# A minibinder at the surface of a DUF4145 protein

Our target was a DUF4145 domain-containing protein from Pseudomonadota, with this sequence: MADGTQGKLLSPLNDIEVVRVLLADLHDDLGGKVARFHQLSDLSGVLGSTGTMLPGGETAYAAWIEARASFVHGNYVATVMLCQGLAEHVLAAELVLGIQAEELPKKISFQETLRRCLARGVLSQNDVDDLRRLMDLRNPLSHFRNIDDLSNLSRRALGSALSAQTHLLLDATFAVSMAVRLLALPAFRLGD

Our starting design was this 89-residue minibinder: SISPKGLELREELVEKISKFLGANGLKFIPNNDGKYDFSEYTPQQNLAIFQGIVEKLLEFAKQHKWSQDKVDEIEEIESIVNDYEAEVS

Computed backbone of the complex, before any changes:
Amino acid sequence: MADGTQGKLLSPLNDIEVVRVLLADLHDDLGGKVARFHQLSDLSGVLGSTGTMLPGGETAYAAWIEARASFVHGNYVATVMLCQGLAEHVLAAELVLGIQAEELPKKISFQETLRRCLARGVLSQNDVDDLRRLMDLRNPLSHFRNIDDLSNLSRRALGSALSAQTHLLLDATFAVSMAVRLLALPAFRLGD
Amino acid sequence: SISPKGLELREELVEKISKFLGANGLKFIPNNDGKYDFSEYTPQQNLAIFQGIVEKLLEFAKQHKWSQDKVDEIEEIESIVNDYEAEVS
Repeated sequence: MADGTQGKLLSPLNDIEVVRVLLADLHDDLGGKVARFHQLSDLSGVLGSTGTMLPGGETAYAAWIEARASFVHGNYVATVMLCQGLAEHVLAAELVLGIQAEELPKKISFQETLRRCLARGVLSQNDVDDLRRLMDLRNPLSHFRNIDDLSNLSRRALGSALSAQTHLLLDATFAVSMAVRLLALPAFRLGD
Repeated sequence: SISPKGLELREELVEKISKFLGANGLKFIPNNDGKYDFSEYTPQQNLAIFQGIVEKLLEFAKQHKWSQDKVDEIEEIESIVNDYEAEVS
């Protein structure tokens, strides 16, 4: 018993033990996961019955799928980062569909992508403003910010009655709403 | 229900559409929260989706000034959609 228990603590998990760990992870906050699944379903109602033709191919598709899964599972940093990545890939891919590569810079910033999509009528000004907000939420998650920075997550929590986790939930909720809105753009929707 | 010929045409359309989209950096995402399985929808619903895909691809071709070769590929798919429509109607 003791030797077997000690050896088990130091050895790789067998498949049954792995399954138990994975099921326990799923069960953790199950009520919240179910609620967020339904919340995402409600947000996705704007996508209608026809579907979306998404520029960016498999990379954009993977970002969409993983952003949704991350939101449901409460991985809010990942959600925000994946939604920003989705926006970057889809909108840059839209700009290069069928055009000559020399018309775009070799490297294009997200802000320049937004400007060009606005000029082409793919995005409204409200879309651009909200996508800039998404970028502003993502930047302090991927780039270090000192505690004195107003975008620092700990600073935001200290300046409000809300926990850091609550701030992340709200940010991720906005991020997935923007991802859905991106898929709902008239430029990408199939006609009814 | 759908005839054996209609089912064959559906499978051909799925394959050709997926291949064309992949070659052009596009992905079709069906609506809603779940995966779209063409076998789970009525033939009329599938027809509407195939027609919508062709219409959007022709719109992209015009907007992005795609080559005649790409337009010809889309029109070949459209011809198969028309054959499928005859089986559904």

Every structure and every effect on binding that you will hear about was computed, and none was measured.

Let me walk you around the site. The target offered a short strand, T52 to P55, flanked by loops. The binder laid its own strand alongside, with its K27 and I29 making backbone hydrogen bonds to target L54 and T52. Binder L21, L26, I53, K56, L57 and F60 gathered around target M53. Nearby on the target were a helix bearing Y61, W64 and R68, another bearing E94 and L97, and a loop running from P186 to L190.

Each step put one or two mutations into the best design so far, which I will call the reference.

## The loop after the binder's strand, and its second helix

The first step changed N to P at position 31 and D to G at position 33. With these mutations, the binder may well bind the target more avidly. In the binder's loop, proline gave up the asparagine's hydrogen bond to target G48 and lay against S49, T50 and G51. The aspartate had only grazed target R68, whereas glycine hydrogen-bonded through its backbone to W64 and R68. Perhaps a rigid residue and a flexible one together shaped the loop to fit, though I cannot divide the credit. Both were carried forward.

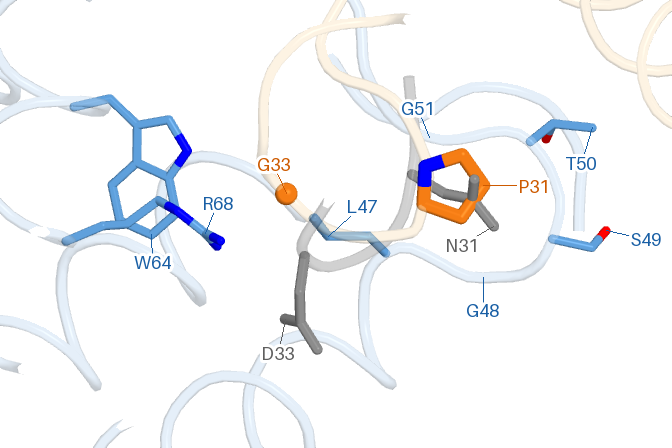
Here are N to P at position 31 and D to G at position 33, with old side chains gray, new ones orange, and target residues, including S49, T50, W64 and R68, blue. Dashes in these pictures mark polar contacts in a single prediction; the discussion ignores those that don't recur across predictions.

Step two changed F to M at position 60 and Q to I at position 63, in the second helix. This binder should bind more avidly than the reference. Methionine kept the phenylalanine's contact with target M53 but let go of L97, and isoleucine lost the glutamine's faint touch on target E94 and Q100. So the contacts did not explain the gain, although a flexible methionine may have fitted more easily than a ring. Both mutations joined the reference.

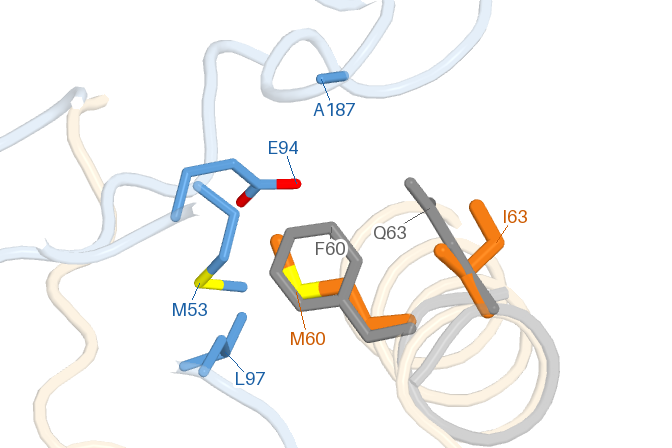
This view shows F to M at position 60 and Q to I at position 63, with target M53, E94, L97 and A187.

Next came F to P at position 38, and the variant's predicted affinity probably stayed level with the reference. Neither residue at this loop position made lasting contact with the target, which may be why so different a side chain was tolerated. The mutation was not kept.

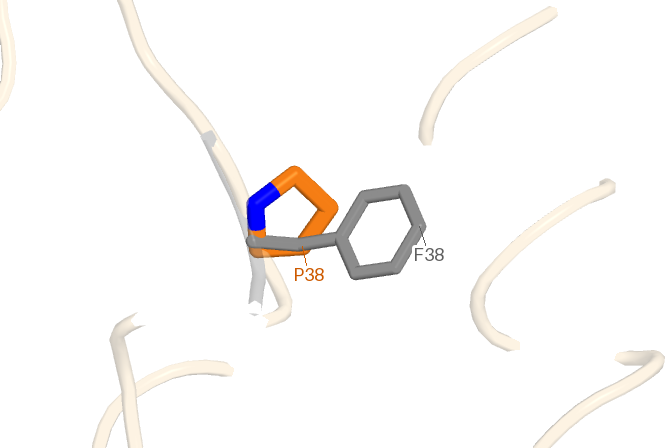
This is F to P at position 38, with no target residue near enough to draw.

## The helices facing target M53 and L190

Step four combined K to F at position 56 with W to L at position 66. With this pair, the binder may well bind far less avidly. The lysine had rested on target M53 and L190 while hydrogen-bonding to the backbone of P186 and R189. Phenylalanine kept the packing and added target F188, but its ring could not donate those bonds. Position 66 barely reached the target either way, and elsewhere some packing slipped, including binder I29 on target W64. I suspect the lost hydrogen bonds, but the reference stood whatever the cause.

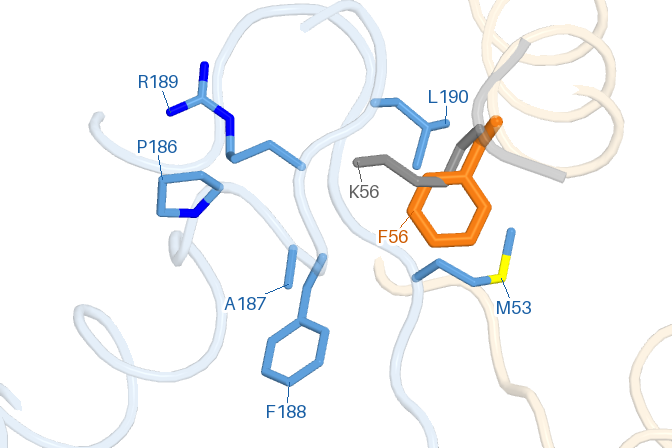
Here K to F at position 56 appears with target M53 and P186 through L190.

Step five changed K to A at position 35 and K to T at position 56. The resulting binder should bind much less avidly than the reference. Position 35 skimmed target Y61 and I65 both before and after. Threonine still touched target M53 and L190, but the bonds to the loop backbone were gone, and binder M60 and H64 lost their holds on target M53 and E94, respectively. Although neither step changed K56 alone, together they suggested that lysine's long reach and terminal amine mattered. This pair was dropped too.

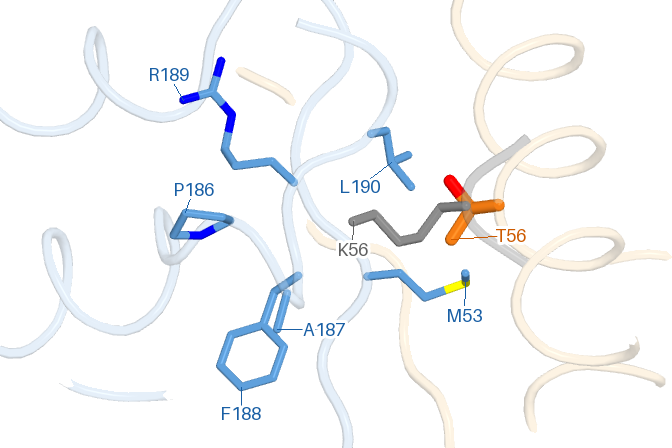
Here K to T at position 56 appears with target M53 and P186 through L190.

Then we had L to W at position 57, where the computed affinity probably held level. Tryptophan sat against target M53, as leucine had. Around it, binder F28 gained contact with M53 while binder M60 lost it, so the larger ring may simply have redistributed the packing. The reference kept its leucine.

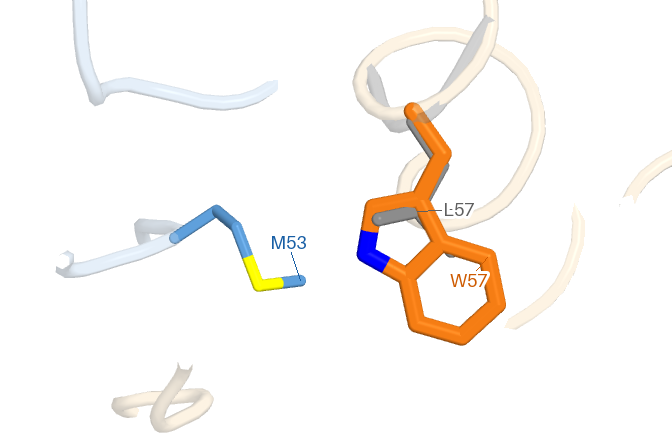
This close-up shows L to W at position 57 beside target M53.

Step seven was G to A at position 52. With alanine there, the binder may well bind just as before. Glycine had scarcely reached target L190, and the added methyl group settled against both T50 and L190. Meanwhile binder F28 came away from target G51, and binder M60 from target M53. Gains and losses may have cancelled, and glycine stayed.

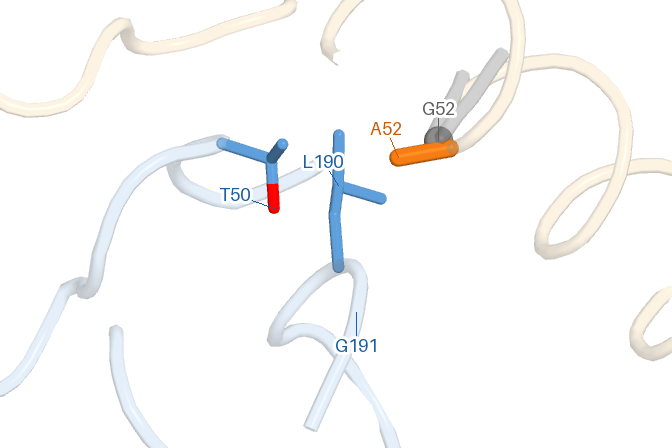
Target T50, L190 and G191 are drawn around G to A at position 52.

Step eight paired I to V at position 53 with E to R at position 59. This binder should bind less avidly than the reference. Isoleucine had spanned target M53 and L190, while valine, a carbon shorter, reached only M53. Position 59 reversed its charge but stayed at the fringe, brushing target R189 and G191 instead of P186. The shortened side chain was a plausible cause, though the charge could also have contributed. Neither mutation was kept.

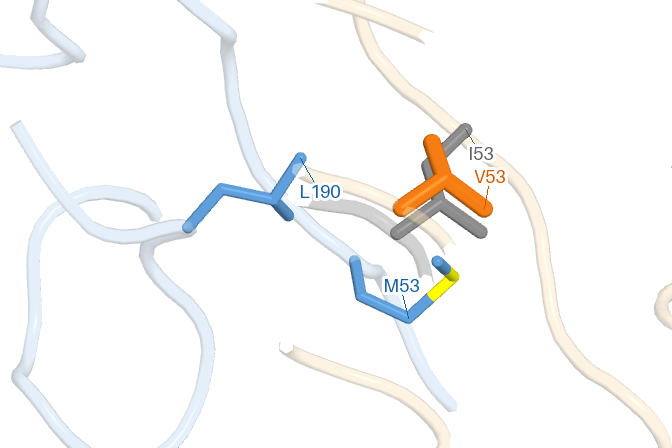
This is I to V at position 53, with target M53 and L190.

Step nine changed L to T at position 21, in the first helix, and the predicted affinity probably rose above the reference. Both side chains leaned on target M53, so the differences lay elsewhere. Binder F28 picked up target M53 and binder K56 picked up target F188, while binder K27 lost its packing on target G57 and E58. One reading is that the smaller threonine let its neighbours settle better around M53. This variant became the reference.

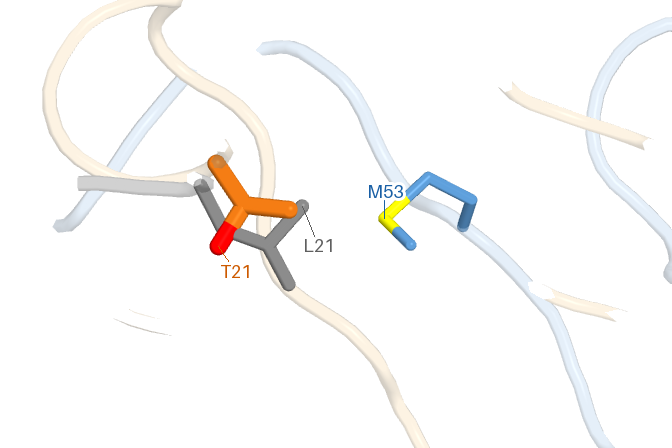
Here L to T at position 21 is seen next to target M53.

## Around target R68, T50 and M53

Step ten changed G to E at position 33 and I to F at position 49. With these mutations, the binder may well bind far less avidly. Glutamate made a salt bridge with target R68, but glycine's backbone hydrogen bonds to W64 and R68 disappeared. Phenylalanine met target T50, as isoleucine had, while binder F28 lost T50 and binder I53 lost target L190. The loop may have needed glycine's freedom, or the ring may have crowded its neighbours. Either way, the salt bridge did not rescue the pair, which was set aside.

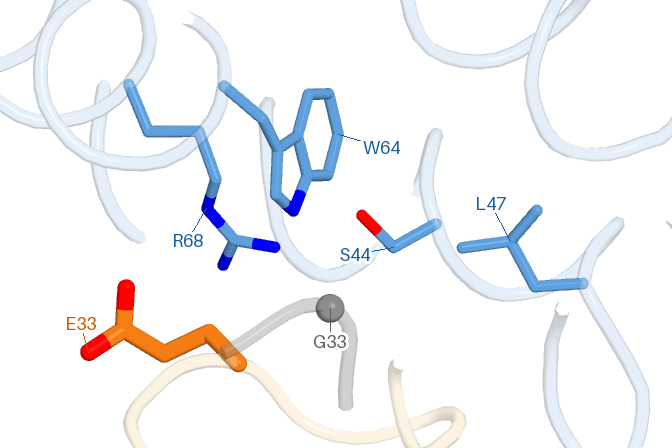
This view shows G to E at position 33 with target S44, L47, W64 and R68.

Step eleven brought L to D at position 57 and E to Q at position 59. That binder should bind much less avidly than the reference. Aspartate lost the leucine's contact with target M53, and binder F28 came off M53 as well. Glutamine lost only a glancing touch on target P186. Since tryptophan had been tolerated at 57, the likelier trouble was a short, charged side chain in a hydrophobic cluster, where shedding water is costly. The reference was unchanged.

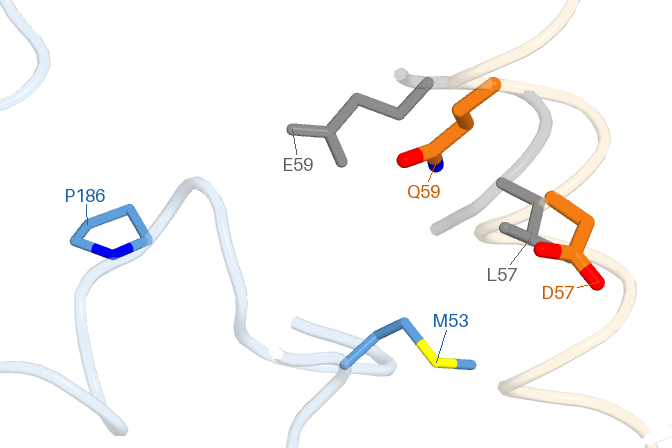
Here are L to D at position 57 and E to Q at position 59, with target M53 and P186.

In step twelve, with E to Y at position 59 and M to W at position 60, the modelled affinity probably sank below the reference. Tyrosine found no stable partner on the target. Tryptophan touched target M53 and L97, as the original phenylalanine had, but binder H64 lost its hydrogen bond to target E94, and binder I53 lost target L190. Bulk at 60 may have disturbed the helix's fit, though that position never changed alone. Neither mutation went forward.

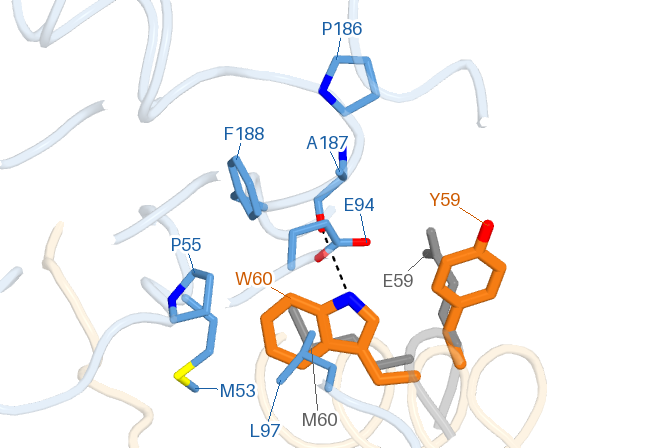
Target M53, E94, L97 and P186 are among the residues drawn with E to Y at position 59 and M to W at position 60.

## Near target L97 and I65

Step thirteen was N to E at position 24, and with it the binder may well bind just as before. Both residues, in the binder's first helix, only grazed target L97, so the new charge apparently had little to act on. Asparagine stayed.

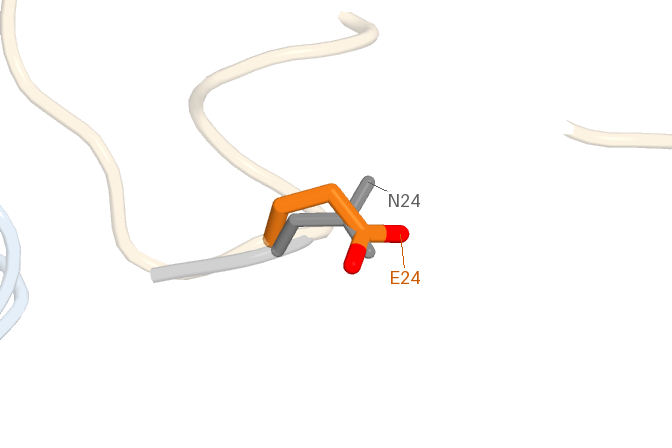
This is N to E at position 24, with no target residue close enough to be included.

Next was K to M at position 35. This binder should bind about as avidly as the reference. Lysine had brushed target Y61 and I65, and methionine brushed only Y61. A more hydrophobic side chain presumably offered little without a surface to bury against, and it was not kept.

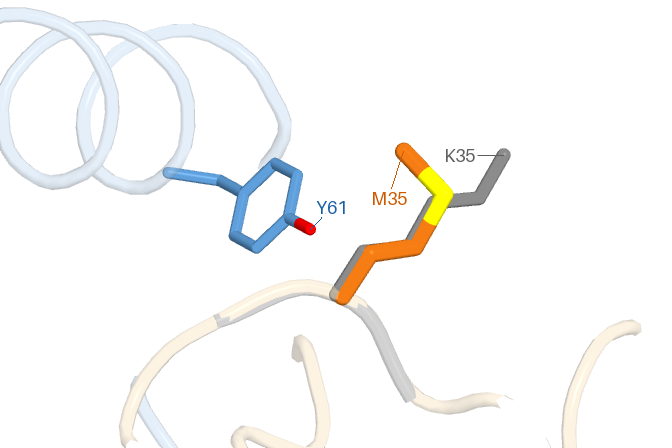
Here K to M at position 35 is shown with target Y61.

With G to A at position 34, in step fifteen, the expected affinity probably remained level. Alanine kept the glycine's light touch on target I65 and R68, though not on Y61. This loop position seemed to have room for a methyl group without profiting from it, and the reference retained glycine.

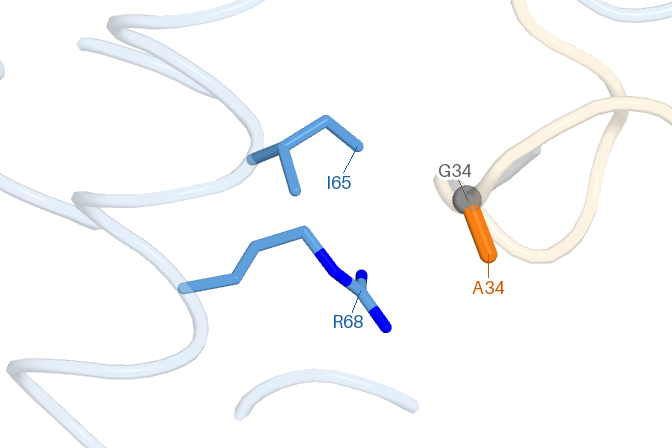
Target I65 and R68 accompany G to A at position 34.

Step sixteen combined G to A at position 52 with H to N at position 64. With both, the binder may well bind much as it did before. Alanine again met target T50 and L190. Asparagine stayed against target L97 and G98, losing the histidine's hydrogen bond to E94 but gaining a backbone bond to I99. Because alanine alone had made little difference earlier, this looked like an even exchange. The pair was not adopted.

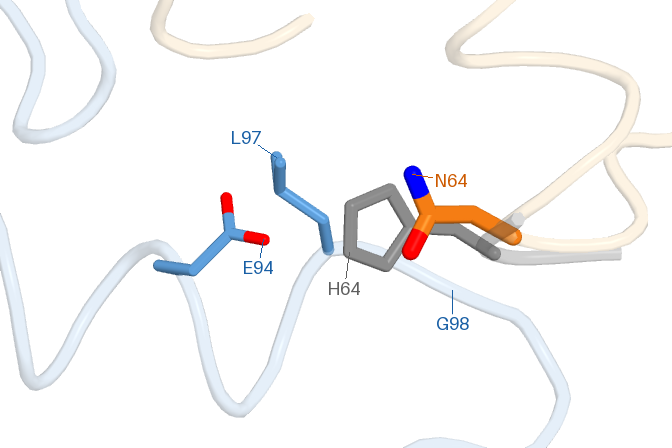
This close-up shows H to N at position 64 with target E94, L97 and G98.

## The interface as a whole

The best design overall was the reference from step nine, predicted to bind far more avidly than the start. It carried T21, P31, G33, M60 and I63, and this was its sequence: SISPKGLELREELVEKISKFTGANGLKFIPPNGGKYDFSEYTPQQNLAIFQGIVEKLLEMAKIHKWSQDKVDEIEEIESIVNDYEAEVS

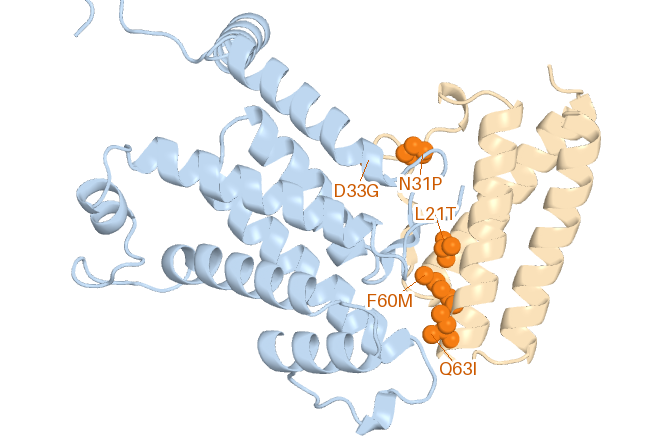
The whole final complex appears with the target pale blue, the binder pale orange, and side chains that differ from the start as orange spheres.

So what did this target want? The predictions favored a binder whose strand paired with target T52 and L54 through its own I29 and K27, although those positions were never varied. In the following binder loop they favored P31 together with G33, whose backbone bonded to target W64 and R68.

Around target M53, they favored threonine over leucine at binder position 21 and a hydrophobic residue at 57, either leucine or tryptophan. Paired mutations also pointed to isoleucine at 53, flexible methionine at 60, and lysine at 56 to reach the backbone of target P186 and R189.

The things to avoid, again judging from pairs, were replacing binder K56, putting an acid at 33 or 57, shortening 53, and placing a bulky ring at 49 or 60. Single mutations at 24, 34, 35, 38 and 52 made little predicted difference. Above all, the predictions favored a well-fitted cluster around target M53, with the hydrogen bonds made by binder G33 and K56 left intact.